Client: My target is a putative pterin-4-alpha-carbinolamine dehydratase from an Acidobacteriota bacterium: MRIAVSRPIPREAPVTSATLPLRSNLSICSRVYAMEVTLYTKSDCPLCDDAKEAIHAAGLTAQEVDIDRDPELQRRFSNDVPVVFIDGVEAFRHHVAADDFKPFLLAAEKCIPCRGGVPPLKGKELKAIRDSLGSDWNVVNEHHLEKEFRFKDFAEALAFTNKVGAIAEAEGHHPDIYVAWGKVRITIWTHKIDGLTRSDFVLAAKIDRLLDTSARRT

The starting design is a 64-residue minibinder: NRDELLRELDRIDRRIGREMYLTYMRLYKRLGKRDKKELSRIFVRAYREFERAMRELAREVRRQ

Here is the predicted structure of the unmutated complex.
């Protein structure tokens, strides 16, 4: 339930750096586009040491920033380290475990088109990937995912819907979307097999990330 | 009021979580090395249990 806290002008991250910077093809084929993890830390901090271990156990590498080297960072984070940012958005503070990264790792995947002729996810396999979401998506009859999002008014619900639509278009995987005053209900399954695939969960995780931004300050 | 309850749970979660952390930090600064390690274990357990309970409460409120 942690909500990110950050600076106002988050002109975000993946924007410019994604284009051209120093895209070294030499280290390529790596998952360099997966996630940028930043860990704010300090000396003599066992919770910070735990965070380093959790990041490593999740298969990730963090840019570690020692807050004691910068007075501004000390003022921001001295009473909160460890603080973890993922792709420029605060994700965790105070404590993190390796499993806490699973929803973000899932959201970093690509939706893979379904060719048909494969069985839908069911049973233990379905439960395992559902648990990786780390949120309250409902699995209905082992057939589809469903989640309701609440907003202040219709304008906010519609804006959220447009963001979901952009993700769906980029991934080539589309949900059903119901929009009403202050409410959006999203339903996801793979029509070609009339059931659930991993891509349905990848899309759900990406949609969840839309609410991680600190730009939506209270 | 379901929306009001969910907003209140979020405020409580943030407030209490930070107070638990600040209490931990105040005690941490005053303890010797061995006791610091034990305090940190207790804090982590309590913090994770609190977060789990708050998520469960939020789920219950949404079901109504």

How does it sit?

Consultant: All the structures and binding outcomes we discuss are computed predictions rather than measurements. Two helices face the target. On the first, Tyr21 lies against target Leu47, Asn79, Asp80 and His94, Arg18 pairs with target Asp80, and Tyr28 hydrogen-bonds to target Asp44. On the second, Phe43 meets target Leu47, Tyr47 meets target His94, and Arg48 pairs with target Asp100.

Client: Does binding get worse or better in the first trial, with aspartate 10 to glutamate and lysine 36 to arginine?

Consultant: Most likely neither. Binder position 10 has no stable contact with either acid. Arg36 adds a salt bridge to target Asp44, but the pair brings no clear predicted gain, so the starting design remains the current lead.

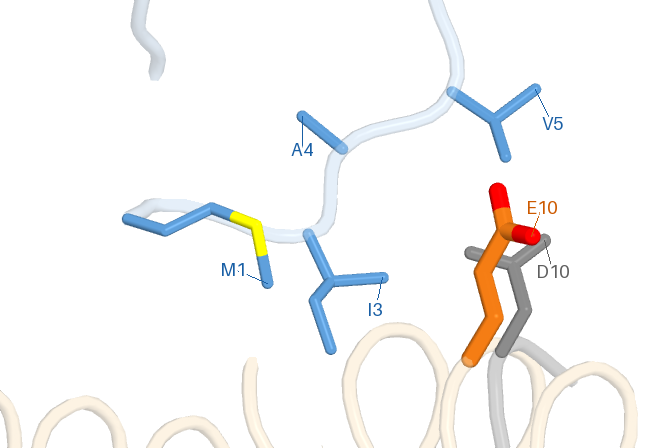
Aspartate 10 to glutamate, with the old side chain gray, the new one orange, and target Met1, Ile3, Ala4 and Val5 blue. Each close-up shows one of several predicted models, with close polar atoms joined by dashes; a bond that most other predictions lack is treated as absent in the text.

Client: With tyrosine 28 to phenylalanine and phenylalanine 43 to methionine, would it lose grip?

Consultant: Yes, its predicted grip would loosen. Phe28 still rests on target Pro46 but lacks the hydroxyl that bonds to target Asp44. Met43 gives up the ring's contact with target Leu47, and the binder shifts. Either loss could matter, and neither mutation stays.

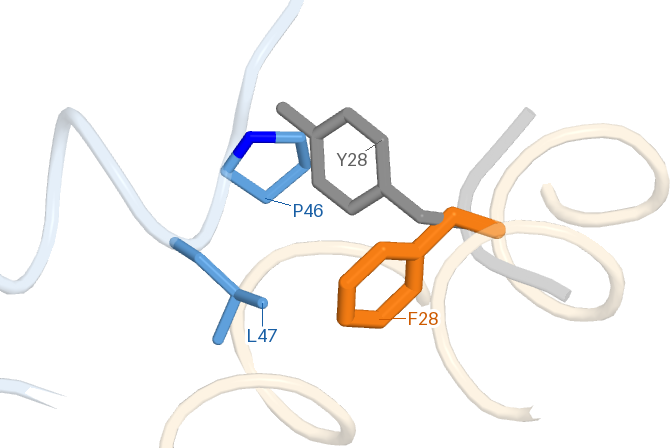
Tyrosine 28 to phenylalanine beside target Pro46 and Leu47, with the old binder laid onto the new pose.

Client: Do tyrosine 21 to serine, leucine 22 to glutamine and tyrosine 47 to isoleucine improve binding, or are they a liability?

Consultant: Neither; the set is predicted to be about neutral. Ser21 and Gln22 only graze the target, while Ile47 moves from target His94 to His95. The binder shifts, bringing Met25 against target Cys45 and Leu47, and Arg14 to target Glu90, which may compensate. The current lead stands.

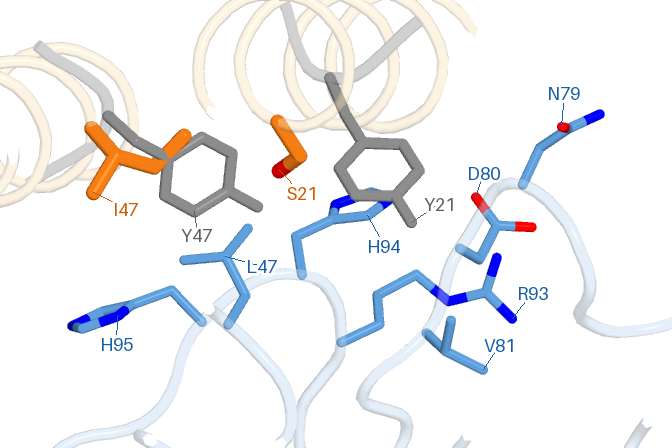
Tyrosine 21 to serine and tyrosine 47 to isoleucine, with target Leu47, Asn79, His94 and His95.

Client: Is binding worse or better with leucine 9 to tryptophan and tyrosine 24 to glutamine?

Consultant: Far worse, most likely, and the variant has no reliable placement. In the current lead, which stays, Leu9 has no stable contact and Tyr24 covers target Leu47. Losing that hydrophobic cover may be the cause, though a bulky tryptophan could also disturb the binder itself.

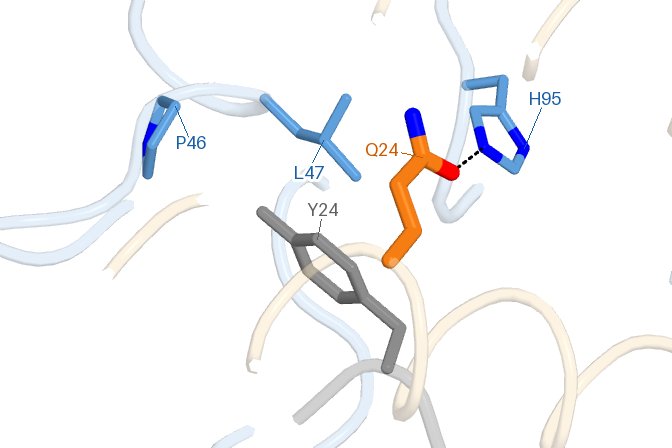
Tyrosine 24 to glutamine, with target Pro46, Leu47 and His95.

Client: Would arginine 14 to leucine and arginine 18 to glutamate cost it grip?

Consultant: Yes, its grip is expected to loosen, so both are dropped. On the first helix, Leu14 removes a positive charge near target Arg217, but Glu18 forfeits the salt bridge to target Asp80. That loss plausibly outweighs any relief from repulsion.

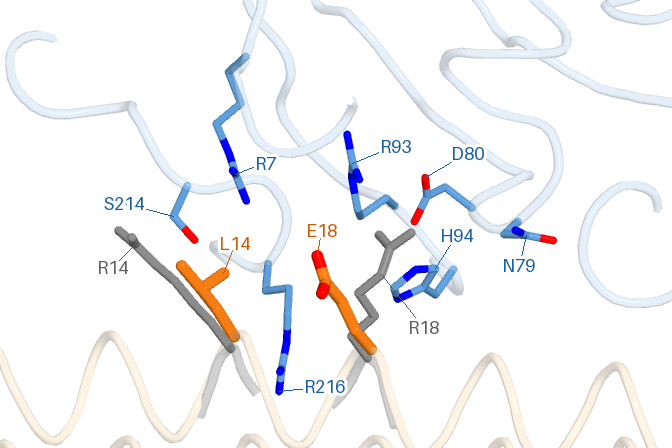
Arginine 14 to leucine and arginine 18 to glutamate, with target Asp80, Arg93, His94 and Arg216.

Client: Are serine 40 to histidine and arginine 55 to threonine an improvement or a liability?

Consultant: They improve predicted binding, and both enter the current lead. On the second helix, little Ser40 only brushes target Pro46. In a shifted pose, His40 lays its ring against target Pro46 and Leu47 and hydrogen-bonds to target Asp50. Position 55 has no lasting contact either way, although this trial cannot separate the two mutations.

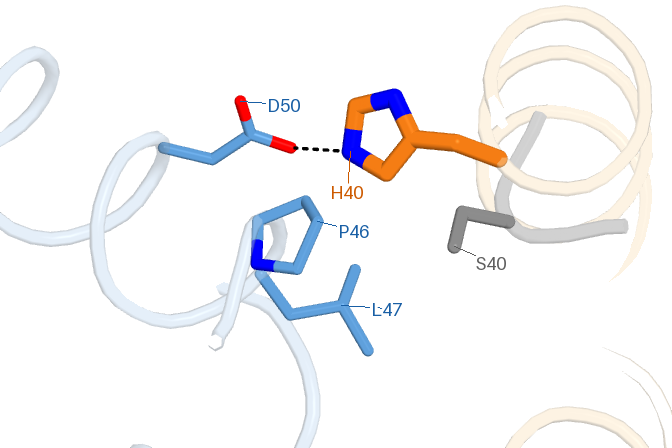
Serine 40 to histidine, with target Pro46, Leu47 and Asp50.

Client: Does binding get worse or better with aspartate 3 to serine, arginine 18 to asparagine and tyrosine 24 to glutamate?

Consultant: Far worse, most likely, so none is kept. No trustworthy pose emerges. Asp3 has no stable contact to lose, but neutral Asn18 cannot form a salt bridge with target Asp80, and Glu24 puts a charge where a ring covers target Leu47. Either could hurt.

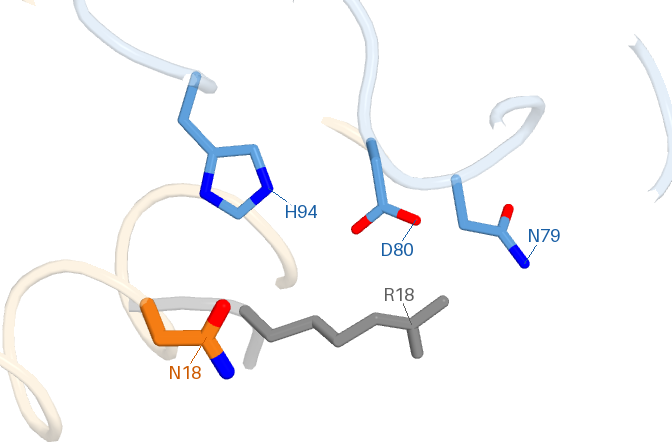
Arginine 18 to asparagine, with target Asn79, Asp80 and His94.

Client: If a variant had tyrosine 21 to glutamate and phenylalanine 43 to tyrosine, would it lose grip?

Consultant: Yes, its modelled grip would loosen sharply, leaving its position uncertain. Both original rings touch target Leu47, and Tyr21 also bonds to the backbone of target Val81. Glutamate might be repelled by target Asp80, and the added hydroxyl at 43 might fit poorly. The current lead stays.

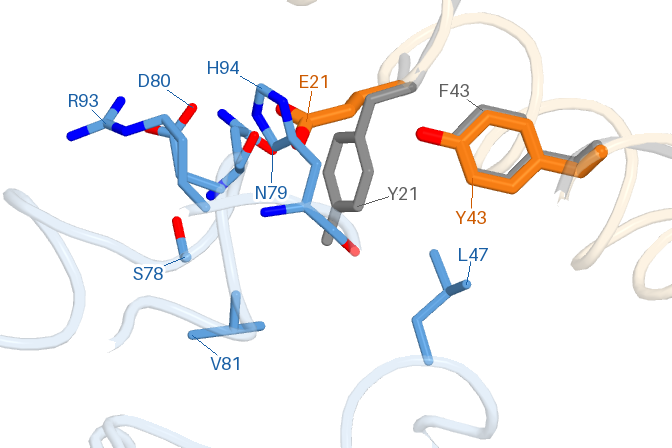
Tyrosine 21 to glutamate and phenylalanine 43 to tyrosine, laid onto the earlier pose, with target Leu47, Asp80, Val81 and His94.

Client: Do phenylalanine 43 to valine and valine 44 to leucine help, or are they a liability?

Consultant: They're a predicted liability and are left behind. The short Val43 no longer reaches target Leu47, and Leu44 trades target His95 for Asp50. As the binder shifts, its Tyr21 and Tyr47 lose their hydrogen bonds. Side-chain size here may help set how the helices sit.

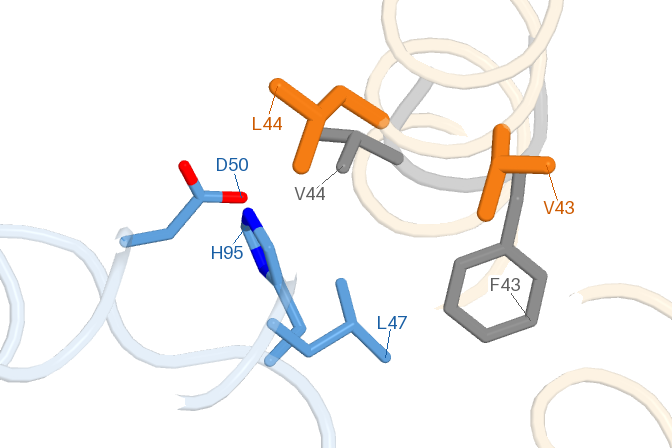
Phenylalanine 43 to valine and valine 44 to leucine, with target Leu47, Asp50 and His95.

Client: Is binding worse or better with tyrosine 28 to arginine, tyrosine 47 to phenylalanine and glutamate 51 to glutamine?

Consultant: Better, most likely, and this becomes the current lead. Arg28 stays against target Pro46 and replaces a hydrogen bond to target Asp44 with a salt bridge, a possible source of the gain. Phe47 keeps touching target His94 and His95, suggesting the hydroxyl is dispensable. Position 51 has no stable contact before or after.

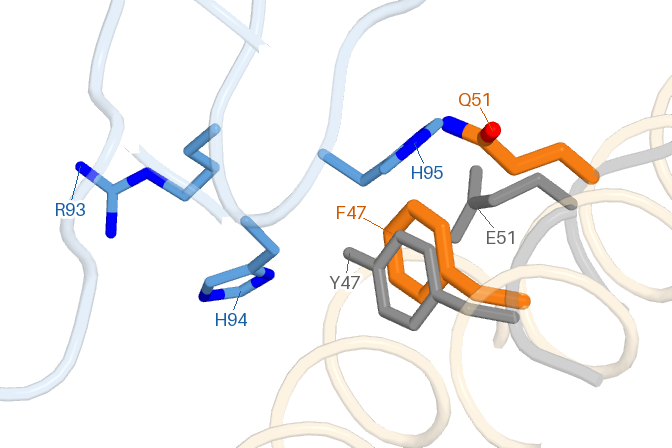
Tyrosine 47 to phenylalanine and glutamate 51 to glutamine, with target Arg93, His94 and His95.

Client: Would it lose grip with aspartate 10 to serine, arginine 14 to leucine, tyrosine 21 to leucine and arginine 62 to glutamate?

Consultant: Yes, its predicted grip would loosen greatly, so the set is dropped. Of the tyrosine's broad contacts, Leu21 retains only target Asp80. Glu62 turns a salt bridge with target Asp136 into a meeting of like charges. Ser10 sits clear, and Leu14's new contact with target Arg93 apparently cannot compensate.

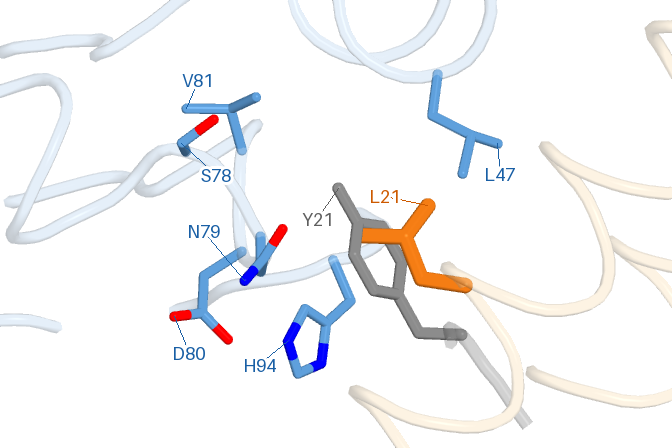
Tyrosine 21 to leucine, with target Leu47, Asn79, Asp80, Val81 and His94.

Client: Do leucine 22 to methionine and histidine 40 to threonine improve binding, or are they a liability?

Consultant: They're a large predicted liability, and neither stays. Met22 preserves contact with target Asn79, but Thr40 scarcely reaches target Pro46 and Leu47 and loses the bond to target Asp50. Like serine, threonine seems too short here, though methionine may contribute.

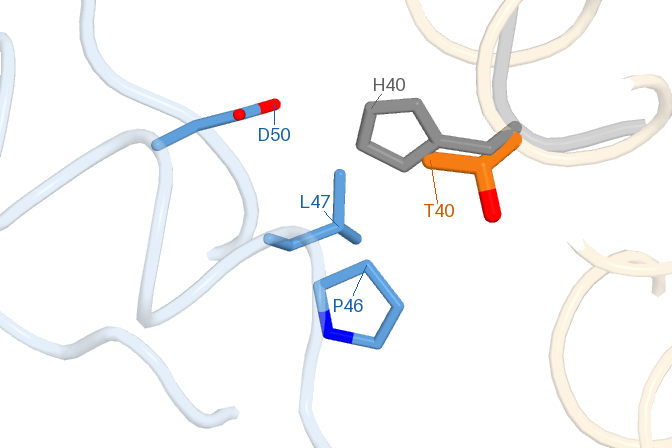
Histidine 40 to threonine, with target Pro46, Leu47 and Asp50.

Client: Does binding get worse or better with leucine 22 to glutamine, phenylalanine 47 to isoleucine, alanine 58 to glutamate and valine 61 to alanine?

Consultant: Better, most likely, and all join the current lead. Gln22 keeps target Asn79, Ile47 keeps target His94 and His95, and position 61 remains out of contact. Glu58 gains a salt bridge to target Arg216, and a shift pairs binder Arg14 with target Glu90. These charge pairs may explain the gain, but no mutation is isolated.

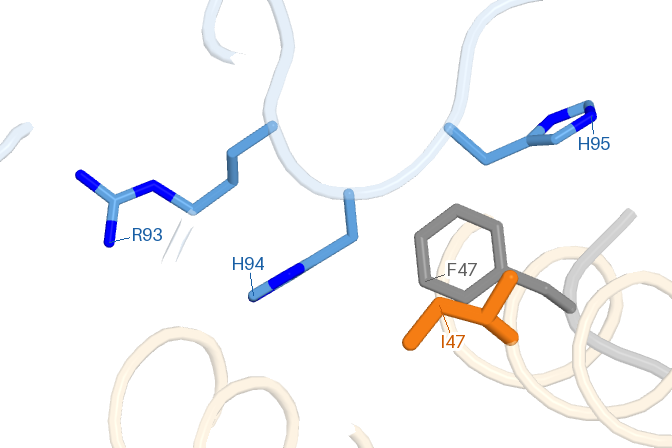
Phenylalanine 47 to isoleucine, with target Arg93, His94 and His95.

Client: With tyrosine 21 to glycine, arginine 48 to histidine and arginine 62 to histidine, would it lose grip?

Consultant: Yes, its computed grip would loosen drastically, with no dependable pose. Glycine removes the ring lying against target Leu47, Asn79 and His94, and can destabilize a helix. Shorter, mostly neutral His48 is unlikely to preserve the bridge to target Asp100. Removing Arg62's charge near target Arg216 does not rescue the variant, so the current lead stands.

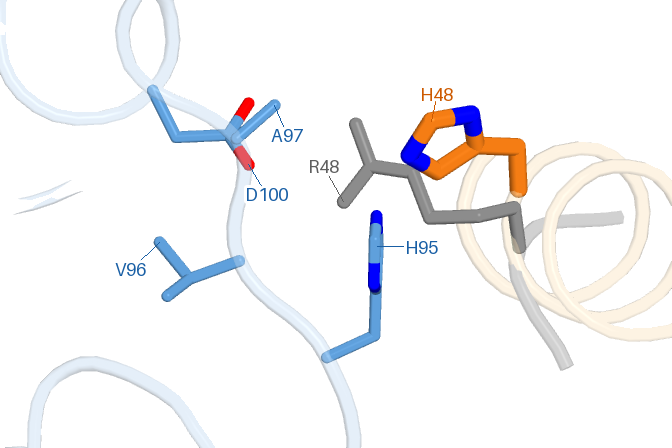
Arginine 48 to histidine, with target His95, Val96, Ala97 and Asp100.

Client: Are methionine 25 to glutamate and arginine 52 to alanine an improvement or a liability?

Consultant: They improve predicted binding and are carried forward. Neither position has a stable contact before or after, so direct contacts don't explain it. Elsewhere, binder Tyr21 gains a hydrogen bond to target Lys42 and binder Arg28 to the backbone of target Asp44, while binder Glu58 parts from target Arg216.

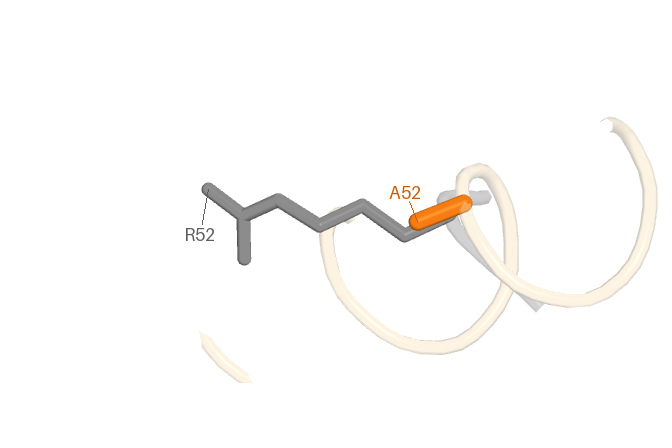
Arginine 52 to alanine, with no target residue near enough to draw.

Client: Is binding worse or better with tyrosine 21 to lysine, arginine 28 to tyrosine, glutamine 51 to glutamate and glutamate 58 to aspartate?

Consultant: Far worse, most likely, so none is adopted. Lys21 still makes contacts but brings positive charge near target Lys42. Tyr28 loses the bonds to target Asp44. Glu51 swaps a backbone bond with target Arg93 for a salt bridge with target Arg217, which the shorter Asp58 gives up. Any of these could contribute.

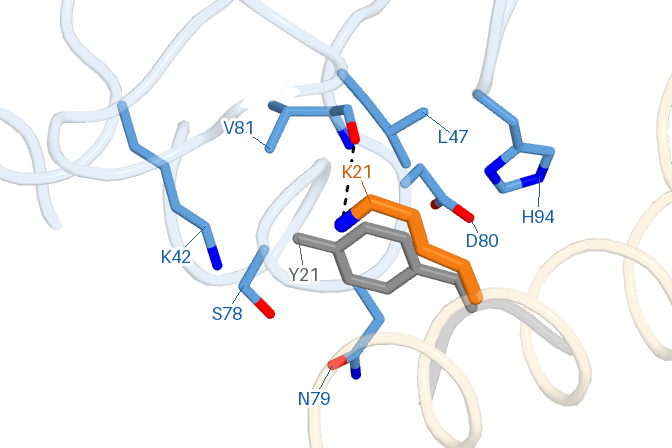
Tyrosine 21 to lysine, with target Lys42, Leu47, Asp80, Val81 and His94.

Client: Which design is best overall?

Consultant: The current lead, predicted to bind far better than the start: NRDELLRELDRIDRRIGREMYQTYERLRKRLGKRDKKELHRIFVRAIREFQAAMTELEREARRQ

It carries Gln22, Glu25, Arg28, His40, Ile47, Gln51, Ala52, Thr55, Glu58 and Ala61, and its interface is modelled with confidence.

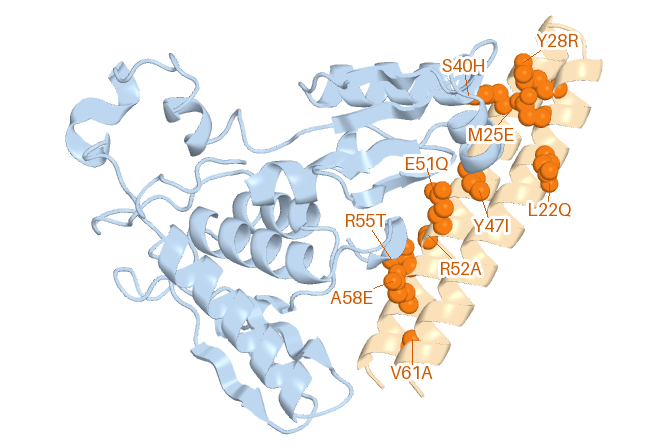
The final complex, with the target pale blue, the binder pale orange, and side chains that differ from the start as orange spheres.

Client: So what does this target want from a binder?

Consultant: The mutations come in groups, so individual roles are inferences. The predictions favor rings around target Leu47, supplied by binder Tyr21, Tyr24, Phe43 and His40, with the histidine also bonding to target Asp50. Binder position 47 accepts a ring or a branched hydrophobic side chain against target His94.

Around that core, they favor complementary charges: binder Arg14, Arg18, Arg28 and Arg48 facing target Glu90, Asp80, Asp44 and Asp100 respectively, and binder Glu58 near target Arg216 and Arg217.

They disfavor short side chains at binder position 40, losing the rings at 24 or 43, and giving up the arginines at 18 or 48. Tyr21 is safest kept: serine is tolerated in one shifted pose, but every variant with glutamate, leucine, glycine or lysine there is predicted to bind far worse.